# Tuning a nanobody against an XRE family regulator

The target is an XRE family transcriptional regulator.

Target sequence: MDSASELRERVKTMRRSAMAAALRNINLHVFKSKASAKQLSEYVADRLEVEPIEVRLWLIGEGVPESHVAGLLAVLNENSVWARHQLLPSERLAKAYEEDLYA

Starting nanobody, numbered sequentially along its chain: EVQLVESGGGLVQPGGSLRLSCAASGFTFRLYNMAWFRQAPGKEREFVAESFFNGNTVYGASVVGRFTMSRDDSKNTVYLQMNSLRAEDTAVYYCAALPPSDFGLGLKYWGQGTLVTVSS

Predicted complex (target, then binder):
């Protein structure tokens, strides 16, 4: 596998991890960490005006799509401070992380 | 056996600073997100900061700009530098290790906490 493909897979992994962290944050502040996966997907989907299946697909795919990042940020920033790059880390950020690992 | 041990809490005046540490063992530290939470007496637990395994860090709205979280993978340790402390920062501070699961419902490991008191 070439280094460009590895970088793309790393970016996807970072975005999935950020999406999981975002959902944990929402669960904590909205549900006292007591929501089921179903309830959490439904809550986020309602807030973002998407279907719950889409939210679940983001978690196993490439994180929140660019078209919905602003909506997710609005939910998160009711009680936290998140920026776009923390939900959608770039290839540049992933490359910087890779260089730190191999140093 | 997973262990998370917080230290560095204490009594400090408003405007002061403290640095908390959390030493971790029993899991592959670099693969987990690490986080700080706090709970004041009679209040619900509040998110403080989360350091992703990839170095990205997010903060709670009440602490952004005043607190800085860092991690040292070589020592299996995370830190919370708390500056410009206020009375409302008084709480027990907990370290947590969070698996990078795709649902955010994975296993969570918690330390026993360290007390920070901000008082004149």
């Amino acid at each position: 596998m070439d280094s460009a493909s590895e970088l793309r897979e790393r970016v996807k992994t970072m975005r999935r991890s950020a999406m999981a962290a975002a959902l944990r944050n929402i669960n904590l502040h909205v549900f006292k960490s007591k929501a089921s996966a179903k309830q959490l997907s439904e809550y986020v989907a309602d807030r973002l005006e998407v279907e719950p299946i889409e939210v679940r697909l983001w978690l196993i795919g490439e994180g929140v799509p660019e078209s919905h990042v602003a909506g997710l940020l609005a939910v998160l920033n009711e009680n936290s401070v998140w920026a776009r790059h923390q939900l959608l880390p770039s290839e540049r950020l992933a490359k910087a992380y890779e260089e730190d690992l191999y140093a | 056996e997973v262990q998370l041990v917080e230290s560095g809490g204490g009594l400090v005046q408003p405007g002061g600073s403290l640095r908390l540490s959390c030493a971790a063992s029993g899991f592959t530290f670099r693969l987990y997100n690490m986080a700080w939470f706090r709970q004041a007496p009679g209040k619900e637990r509040e998110f403080v900061a989360e350091s992703f395994f990839n170095g990205n860090t997010v903060y709670g709205a009440s602490v952004v700009g005043r607190f800085t979280m860092s991690r040292d993978d070589s020592k299996n340790t995370v830190y919370l530098q708390m500056n410009s402390l206020r009375a409302e920062d008084t709480a027990v501070y907990y370290c947590a290790a969070l698996p990078p699961s795709d649902f955010g419902l994975g296993l969570k490991y918690w330390g026993q906490g360290t007390l920070v008191t901000v008082s004149s």

All structures and binding effects here are computational predictions, with no experimental measurements behind them.

## Trial 1

Do p.Phe53Tyr, p.Tyr59Arg and p.Pro100Asp together improve on the starting design, our first baseline? No, predicted binding declines.

In the baseline, binder Phe53 rests against target Ser17, binder Tyr59 shares a backbone hydrogen bond with target Val81, and binder Pro100 grazes Ser17. The variant cannot be placed reliably, and no single substitution can be blamed.

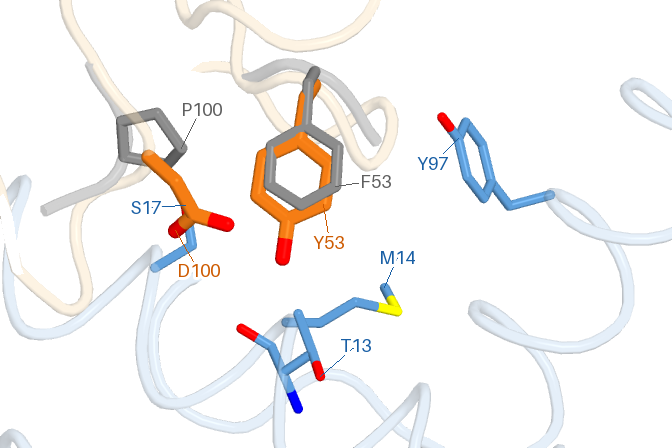
Overlay of p.Phe53Tyr and p.Pro100Asp on the baseline pose, with old side chains gray, new ones orange, and target Thr13, Met14, Ser17 and Tyr97 blue. Each close-up shows one of several predicted models, with close polar atoms joined by dashes; the text counts only contacts that most of the models share.

## Trial 2

If only improvements are worth keeping, does p.Asn56Lys with p.Leu98Ile qualify? It doesn't; computed binding goes down.

Binder Asn56 originally hydrogen-bonds to the backbone of target Gln86, while binder Leu98 lies against target Arg24. The new contacts are uncertain, and either substitution could be responsible.

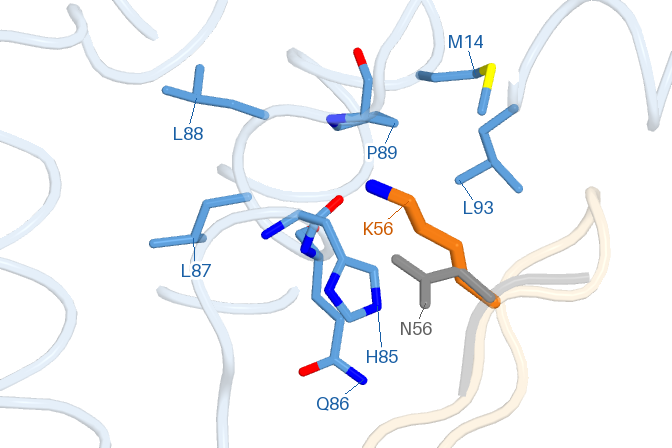
Overlay of p.Asn56Lys on the baseline pose, near target His85, Gln86 and Pro89.

## Trial 3

How would binding shift with p.Arg30Phe, p.Tyr59Asn and p.Gly104Gln? It is predicted to weaken.

Binder Arg30 and Gly104 only brush the target, whereas Tyr59 bonds to it through the backbone. Without a dependable pose for the variant, the cause stays open.

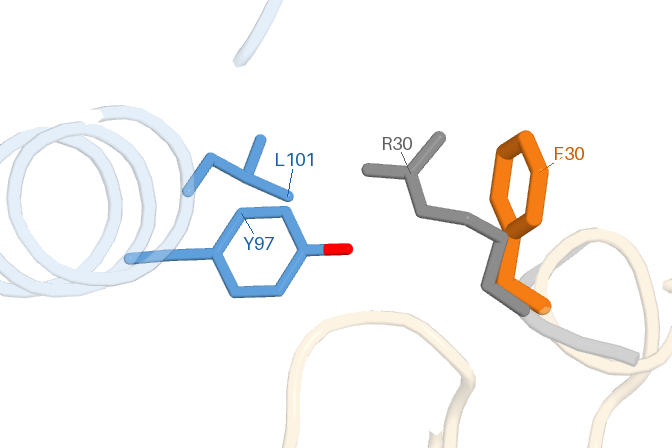
Overlay of p.Arg30Phe on the baseline pose, near target Tyr97 and Leu101.

## Trial 4

Would one expect p.Leu98Asp to bind less well than the baseline? Yes, weaker binding is expected.

Binder Leu98, in CDR3, touches target Arg24. Aspartate could in principle pair with arginine, yet no clear binding mode emerges. The position probably needs nonpolar bulk.

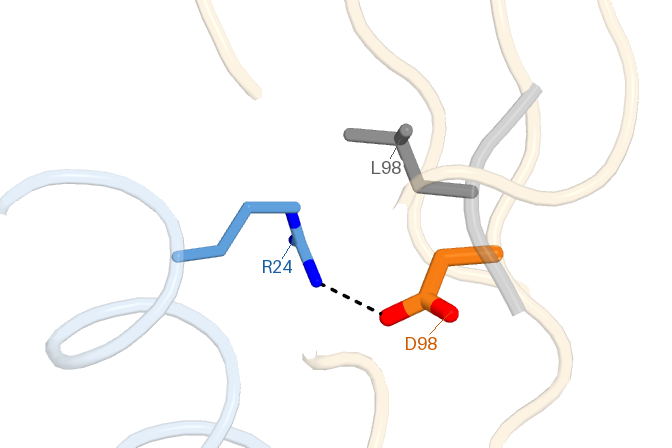
Close-up of p.Leu98Asp with target Arg24.

## Trial 5

Should p.Phe52Asp with p.Phe103Glu count as a gain-of-binding variant? No, it loses binding in the prediction.

Binder Phe52 covers target Ala18, Ala21 and Trp82, and binder Phe103 meets target Leu59. The variant's placement is unresolved; carboxylates plausibly suit these nonpolar patches poorly because burying charge is costly.

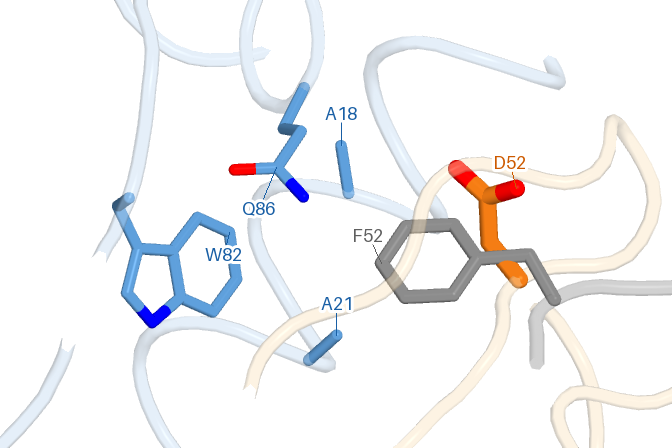
Close-up of p.Phe52Asp with target Ala18, Ala21, Trp82 and Gln86.

## Trial 6

Would p.Glu50Trp with p.Asp102Val be a step backward? Yes, modelled binding worsens.

Binder Glu50 forms a salt bridge with target Arg24, while binder Asp102 skims target Ala20. Tryptophan cannot keep that bridge, a plausible cost, although the substitutions are not separated and their contacts are uncertain.

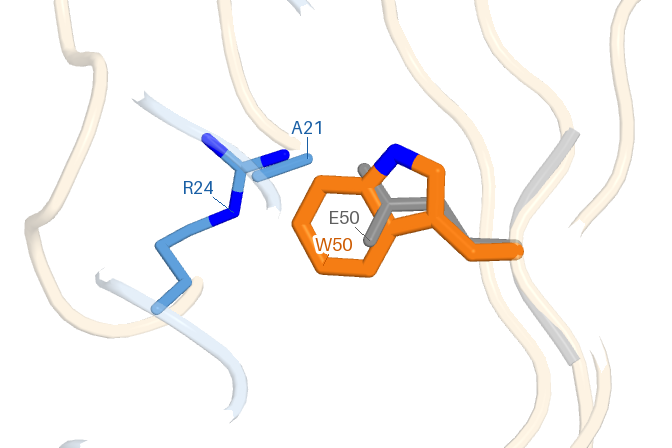
Overlay of p.Glu50Trp on the baseline pose, near target Ala21 and Arg24.

## Trial 7

Does p.Asn54Asp improve binding over the baseline? No, predicted binding declines.

Binder Asn54 sits against target Met14 and Tyr97, and the variant has no reliable pose. Since aspartate is about the same size, its charge is the likely problem beside these largely nonpolar neighbours.

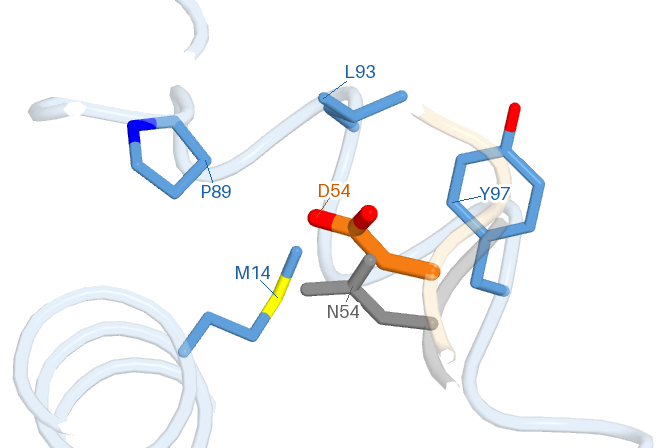
Close-up of p.Asn54Asp with target Met14, Pro89, Leu93 and Tyr97.

## Trial 8

With budget only for improvements, does p.Phe53Tyr with p.Leu98Ile qualify? It does; computed binding goes up, and both substitutions enter the baseline.

Binder Ile98 keeps leucine's contact with target Arg24. Binder Tyr53 only grazes target Thr13, Met14, Ser17 and Tyr97, losing the backbone hydrogen bond to Tyr97, while binder Arg30 settles against target Leu101. These contacts do not clearly explain the gain. Both substitutions appeared in earlier losing combinations, so a group's result need not apply to each member.

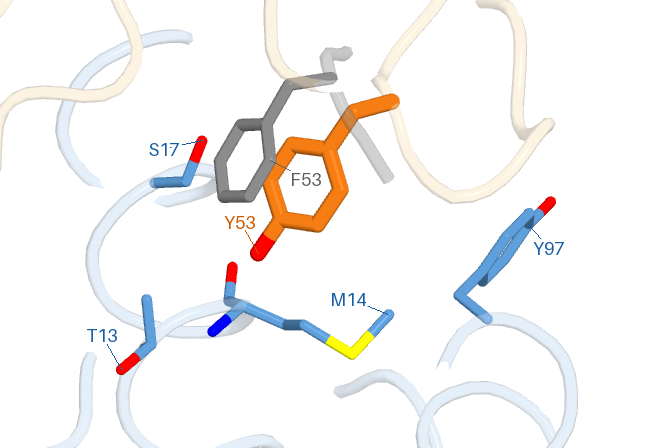
Close-up of p.Phe53Tyr with target Thr13, Met14, Ser17 and Tyr97.

## Trial 9

How would binding shift with p.Tyr53Ser, p.Asp102Val and p.Phe103Trp? It is predicted to weaken greatly.

In this baseline, binder Asp102 forms a salt bridge with target Arg16, and binder Phe103 touches target Leu59. The variant cannot be positioned with confidence. Losing the charge, enlarging one ring and removing another could each contribute.

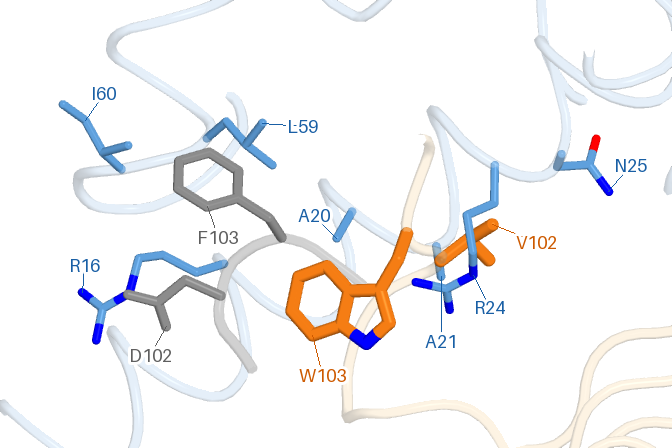
Overlay of p.Phe103Trp and p.Asp102Val on the baseline pose, near target Arg16, Arg24 and Leu59.

## Trial 10

Would one expect p.Leu31Phe with p.Asn56Tyr to bind less well than the baseline? Yes, weaker binding is expected.

Binder Leu31 contacts target Leu101, and binder Asn56 contacts target Gln86. Larger rings may crowd these sites, but there is no trustworthy pose to confirm it.

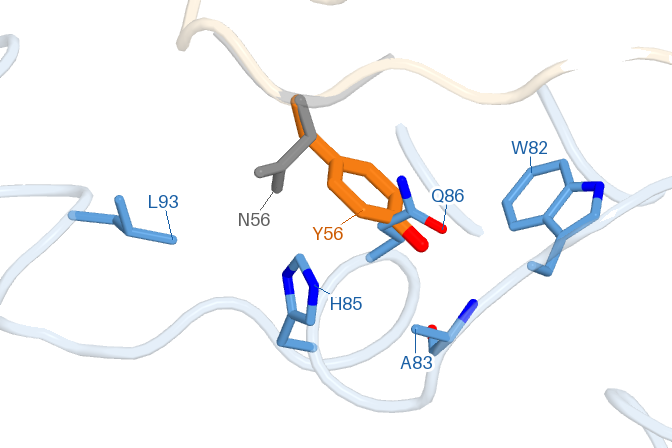
Overlay of p.Asn56Tyr on the baseline pose, near target Trp82, His85 and Gln86.

## Trial 11

Is p.Gly104Ile a gain-of-binding variant? No, it is predicted to lose binding.

Binder Gly104 lightly touches target Arg24; isoleucine's contacts are unresolved. With its present neighbours, this CDR3 position may lack room for a branched side chain.

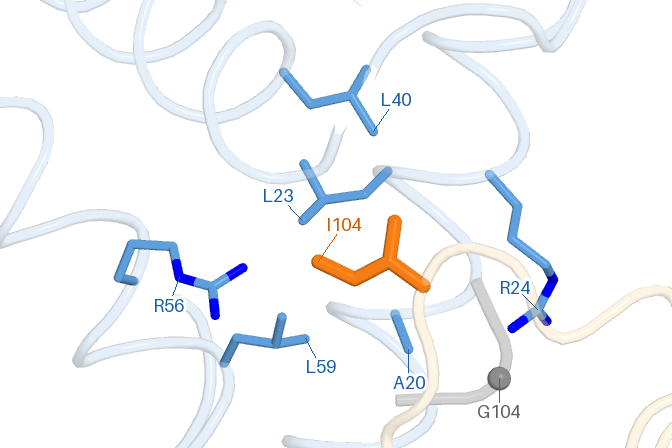
Overlay of p.Gly104Ile on the baseline pose, near target Ala20, Leu23, Arg24 and Leu40.

## Trial 12

Would p.Asn54Tyr be a step backward? No, it is a large predicted step forward and joins the baseline.

Binder Tyr54 keeps asparagine's contacts with target Met14 and Tyr97 and extends to target Pro89 and Leu93. A hydrogen bond to the Met14 backbone replaces the one to Tyr97. A neutral ring with a polar tip seems to fill this nonpolar patch as small, charged aspartate could not.

Elsewhere, binder Asn33 gains a hydrogen bond to target Ser17, and binder Asn56 gains one to the backbone of target His85. Binder Arg45 replaces binder Phe47 against target Leu28.

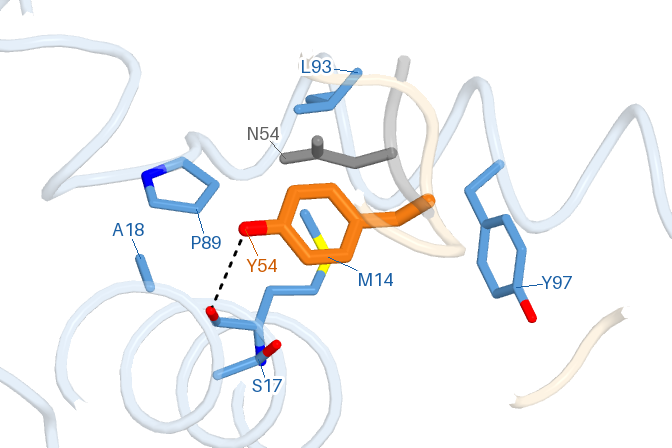
Close-up of p.Asn54Tyr with target Met14, Pro89, Leu93 and Tyr97.

## Trial 13

Do p.Pro99Leu, p.Gly104Ile and p.Leu105Arg together improve on the baseline? Yes, predicted binding improves, and all three carry forward.

Beforehand, binder Leu105 covers target Ala20, Leu23, Ala37 and Leu40. Its replacement, Arg105, instead hydrogen-bonds to the backbone of target Ser33. Binder Ile104 takes up the Ala37 contact, and its backbone bonds to target Asn27. Binder Leu99 merely brushes target Arg24, but binder Asp102 and Phe103 gain backbone hydrogen bonds to that residue. Some contacts with target Ser17 and Leu28 are lost.

Since p.Gly104Ile alone was unfavorable, replacing binder Leu105 may free space for it, though no substitution can be credited individually.

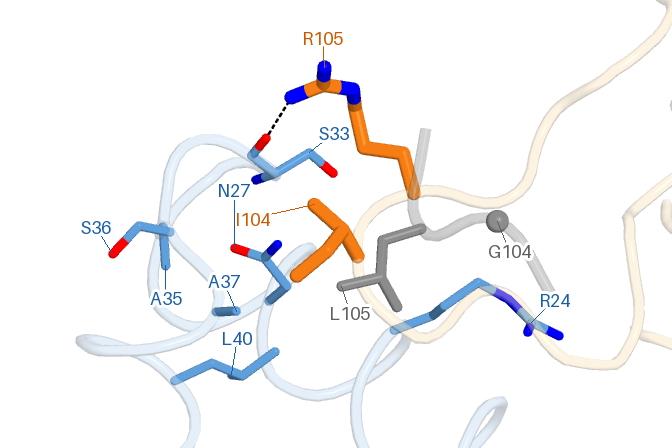
Close-up of p.Leu105Arg and p.Gly104Ile near target Asn27, Ser33 and Ala37, with the old binder laid onto the new pose.

## Trial 14

If only stronger binders make the cut, does the combination of p.Thr57Trp, p.Pro100Asp and p.Ile104Val qualify? It doesn't; computed binding goes down.

Binder Trp57 retains the backbone bond to target Gln86, and binder Val104 touches target Leu23, Ala37 and Leu40. However, binder Asp102 and Phe103 lose their hydrogen bonds to target Arg24, as does binder Arg105 to target Ser33. These losses may outweigh the added packing.

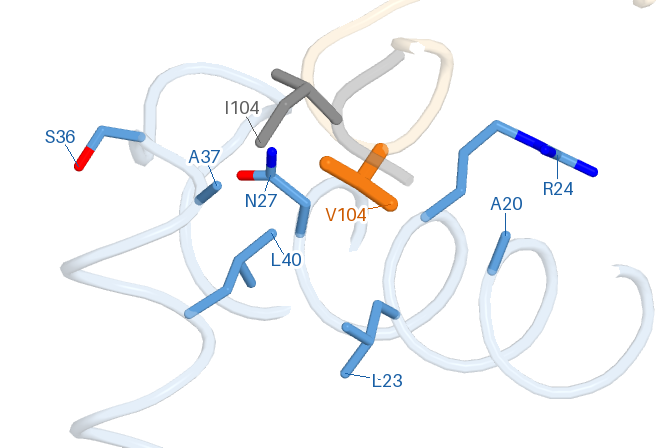
Close-up of p.Ile104Val with target Leu23, Asn27, Ala37 and Leu40.

## Trial 15

How would binding shift with p.Pro100Tyr? It is predicted to weaken.

Binder Pro100 only skims the target, whereas tyrosine reaches target Thr13 and bonds through its backbone to target Ser17. Yet binder Asp102 loses its bond to target Arg24, and binder Phe103 leaves target Leu23. Proline's rigidity may be holding the loop in shape.

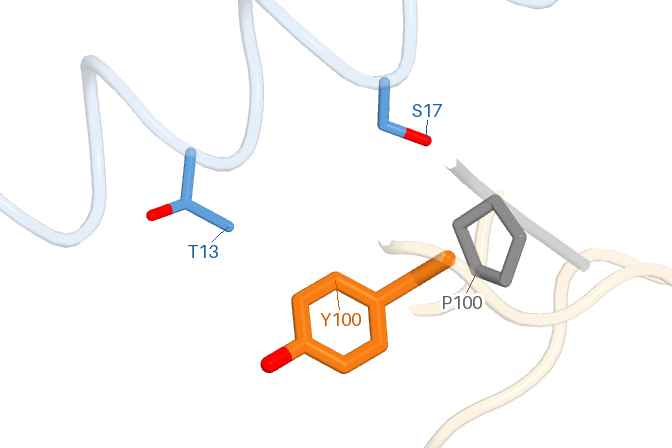
Close-up of p.Pro100Tyr with target Thr13 and Ser17.

## Trial 16

Would one expect p.Pro100Glu to bind less well than the baseline? Yes, weaker binding is expected.

Binder Glu100 finds no lasting partner. Binder Asp102 and Phe103 both lose their backbone bonds to target Arg24, again suggesting that proline supports its neighbours.

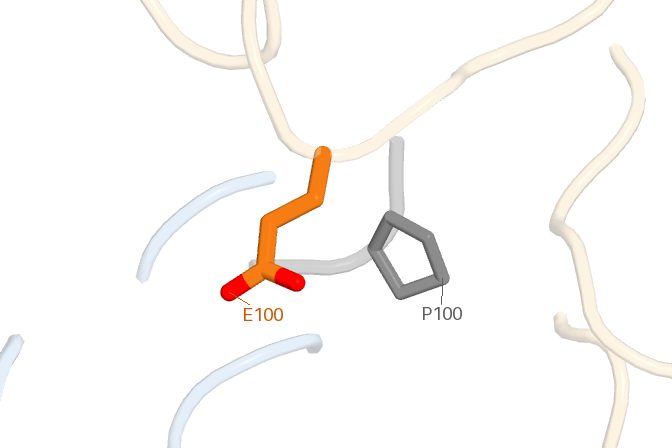
Close-up of p.Pro100Glu, with the old binder laid onto the new pose and no target residue near enough to draw.

## Trial 17

Should p.Gly106Phe count as a gain-of-binding variant? No, predicted binding is about the same, so the baseline stays.

Where glycine grazes target Arg24, binder Phe106 lies against target Arg24, Asn25 and Leu28. Binder Pro100 gains a backbone bond to target Ser17, while binder Arg105 loses packing against target Ser33. The extra contacts bring no evident benefit.

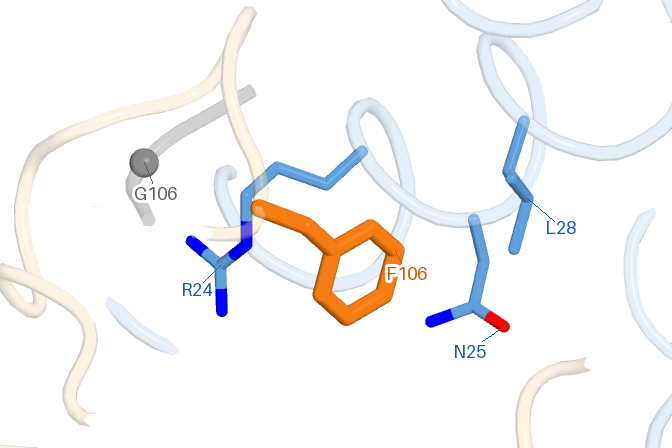
Close-up of p.Gly106Phe with target Arg24, Asn25 and Leu28.

## What this target wants

The best design comes from trial 13 and is predicted to bind far better than the start, with a confidently modelled interface. It carries p.Phe53Tyr, p.Asn54Tyr, p.Leu98Ile, p.Pro99Leu, p.Gly104Ile and p.Leu105Arg.

Final sequence: EVQLVESGGGLVQPGGSLRLSCAASGFTFRLYNMAWFRQAPGKEREFVAESFYYGNTVYGASVVGRFTMSRDDSKNTVYLQMNSLRAEDTAVYYCAAILPSDFIRGLKYWGQGTLVTVSS

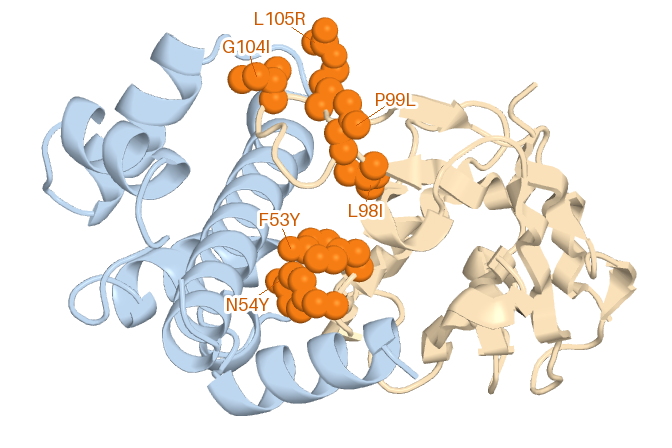
The final complex, with the target pale blue, the binder pale orange and the substituted side chains as orange spheres.

In the binder's CDR2, the predictions most clearly favor tyrosine at position 54, against target Met14, Pro89, Leu93 and Tyr97. They also favor designs that keep aromatic rings at binder positions 52 and 53, and binder Glu50 paired with target Arg24. Binder Thr57 and Tyr59 add backbone hydrogen bonds. In the framework, left unchanged throughout, binder Glu44 pairs with target Lys32 and binder Phe47 covers target Leu28 and His29.

In the binder's CDR3, the predictions favor a nonpolar side chain at 98, proline at 100, and phenylalanine at 103 against target Ala20, Leu23, Ala37 and Leu59. Binder Ile104 is favored in the company of Leu99 and Arg105, with the loop's backbone bonded to target Arg24 and Asn27.

The predictions disfavor acidic side chains at binder positions 54, 98 and 100, and at 52 and 103 when introduced together. They also disfavor extra side-chain contact that comes at the cost of the loop's backbone hydrogen bonds.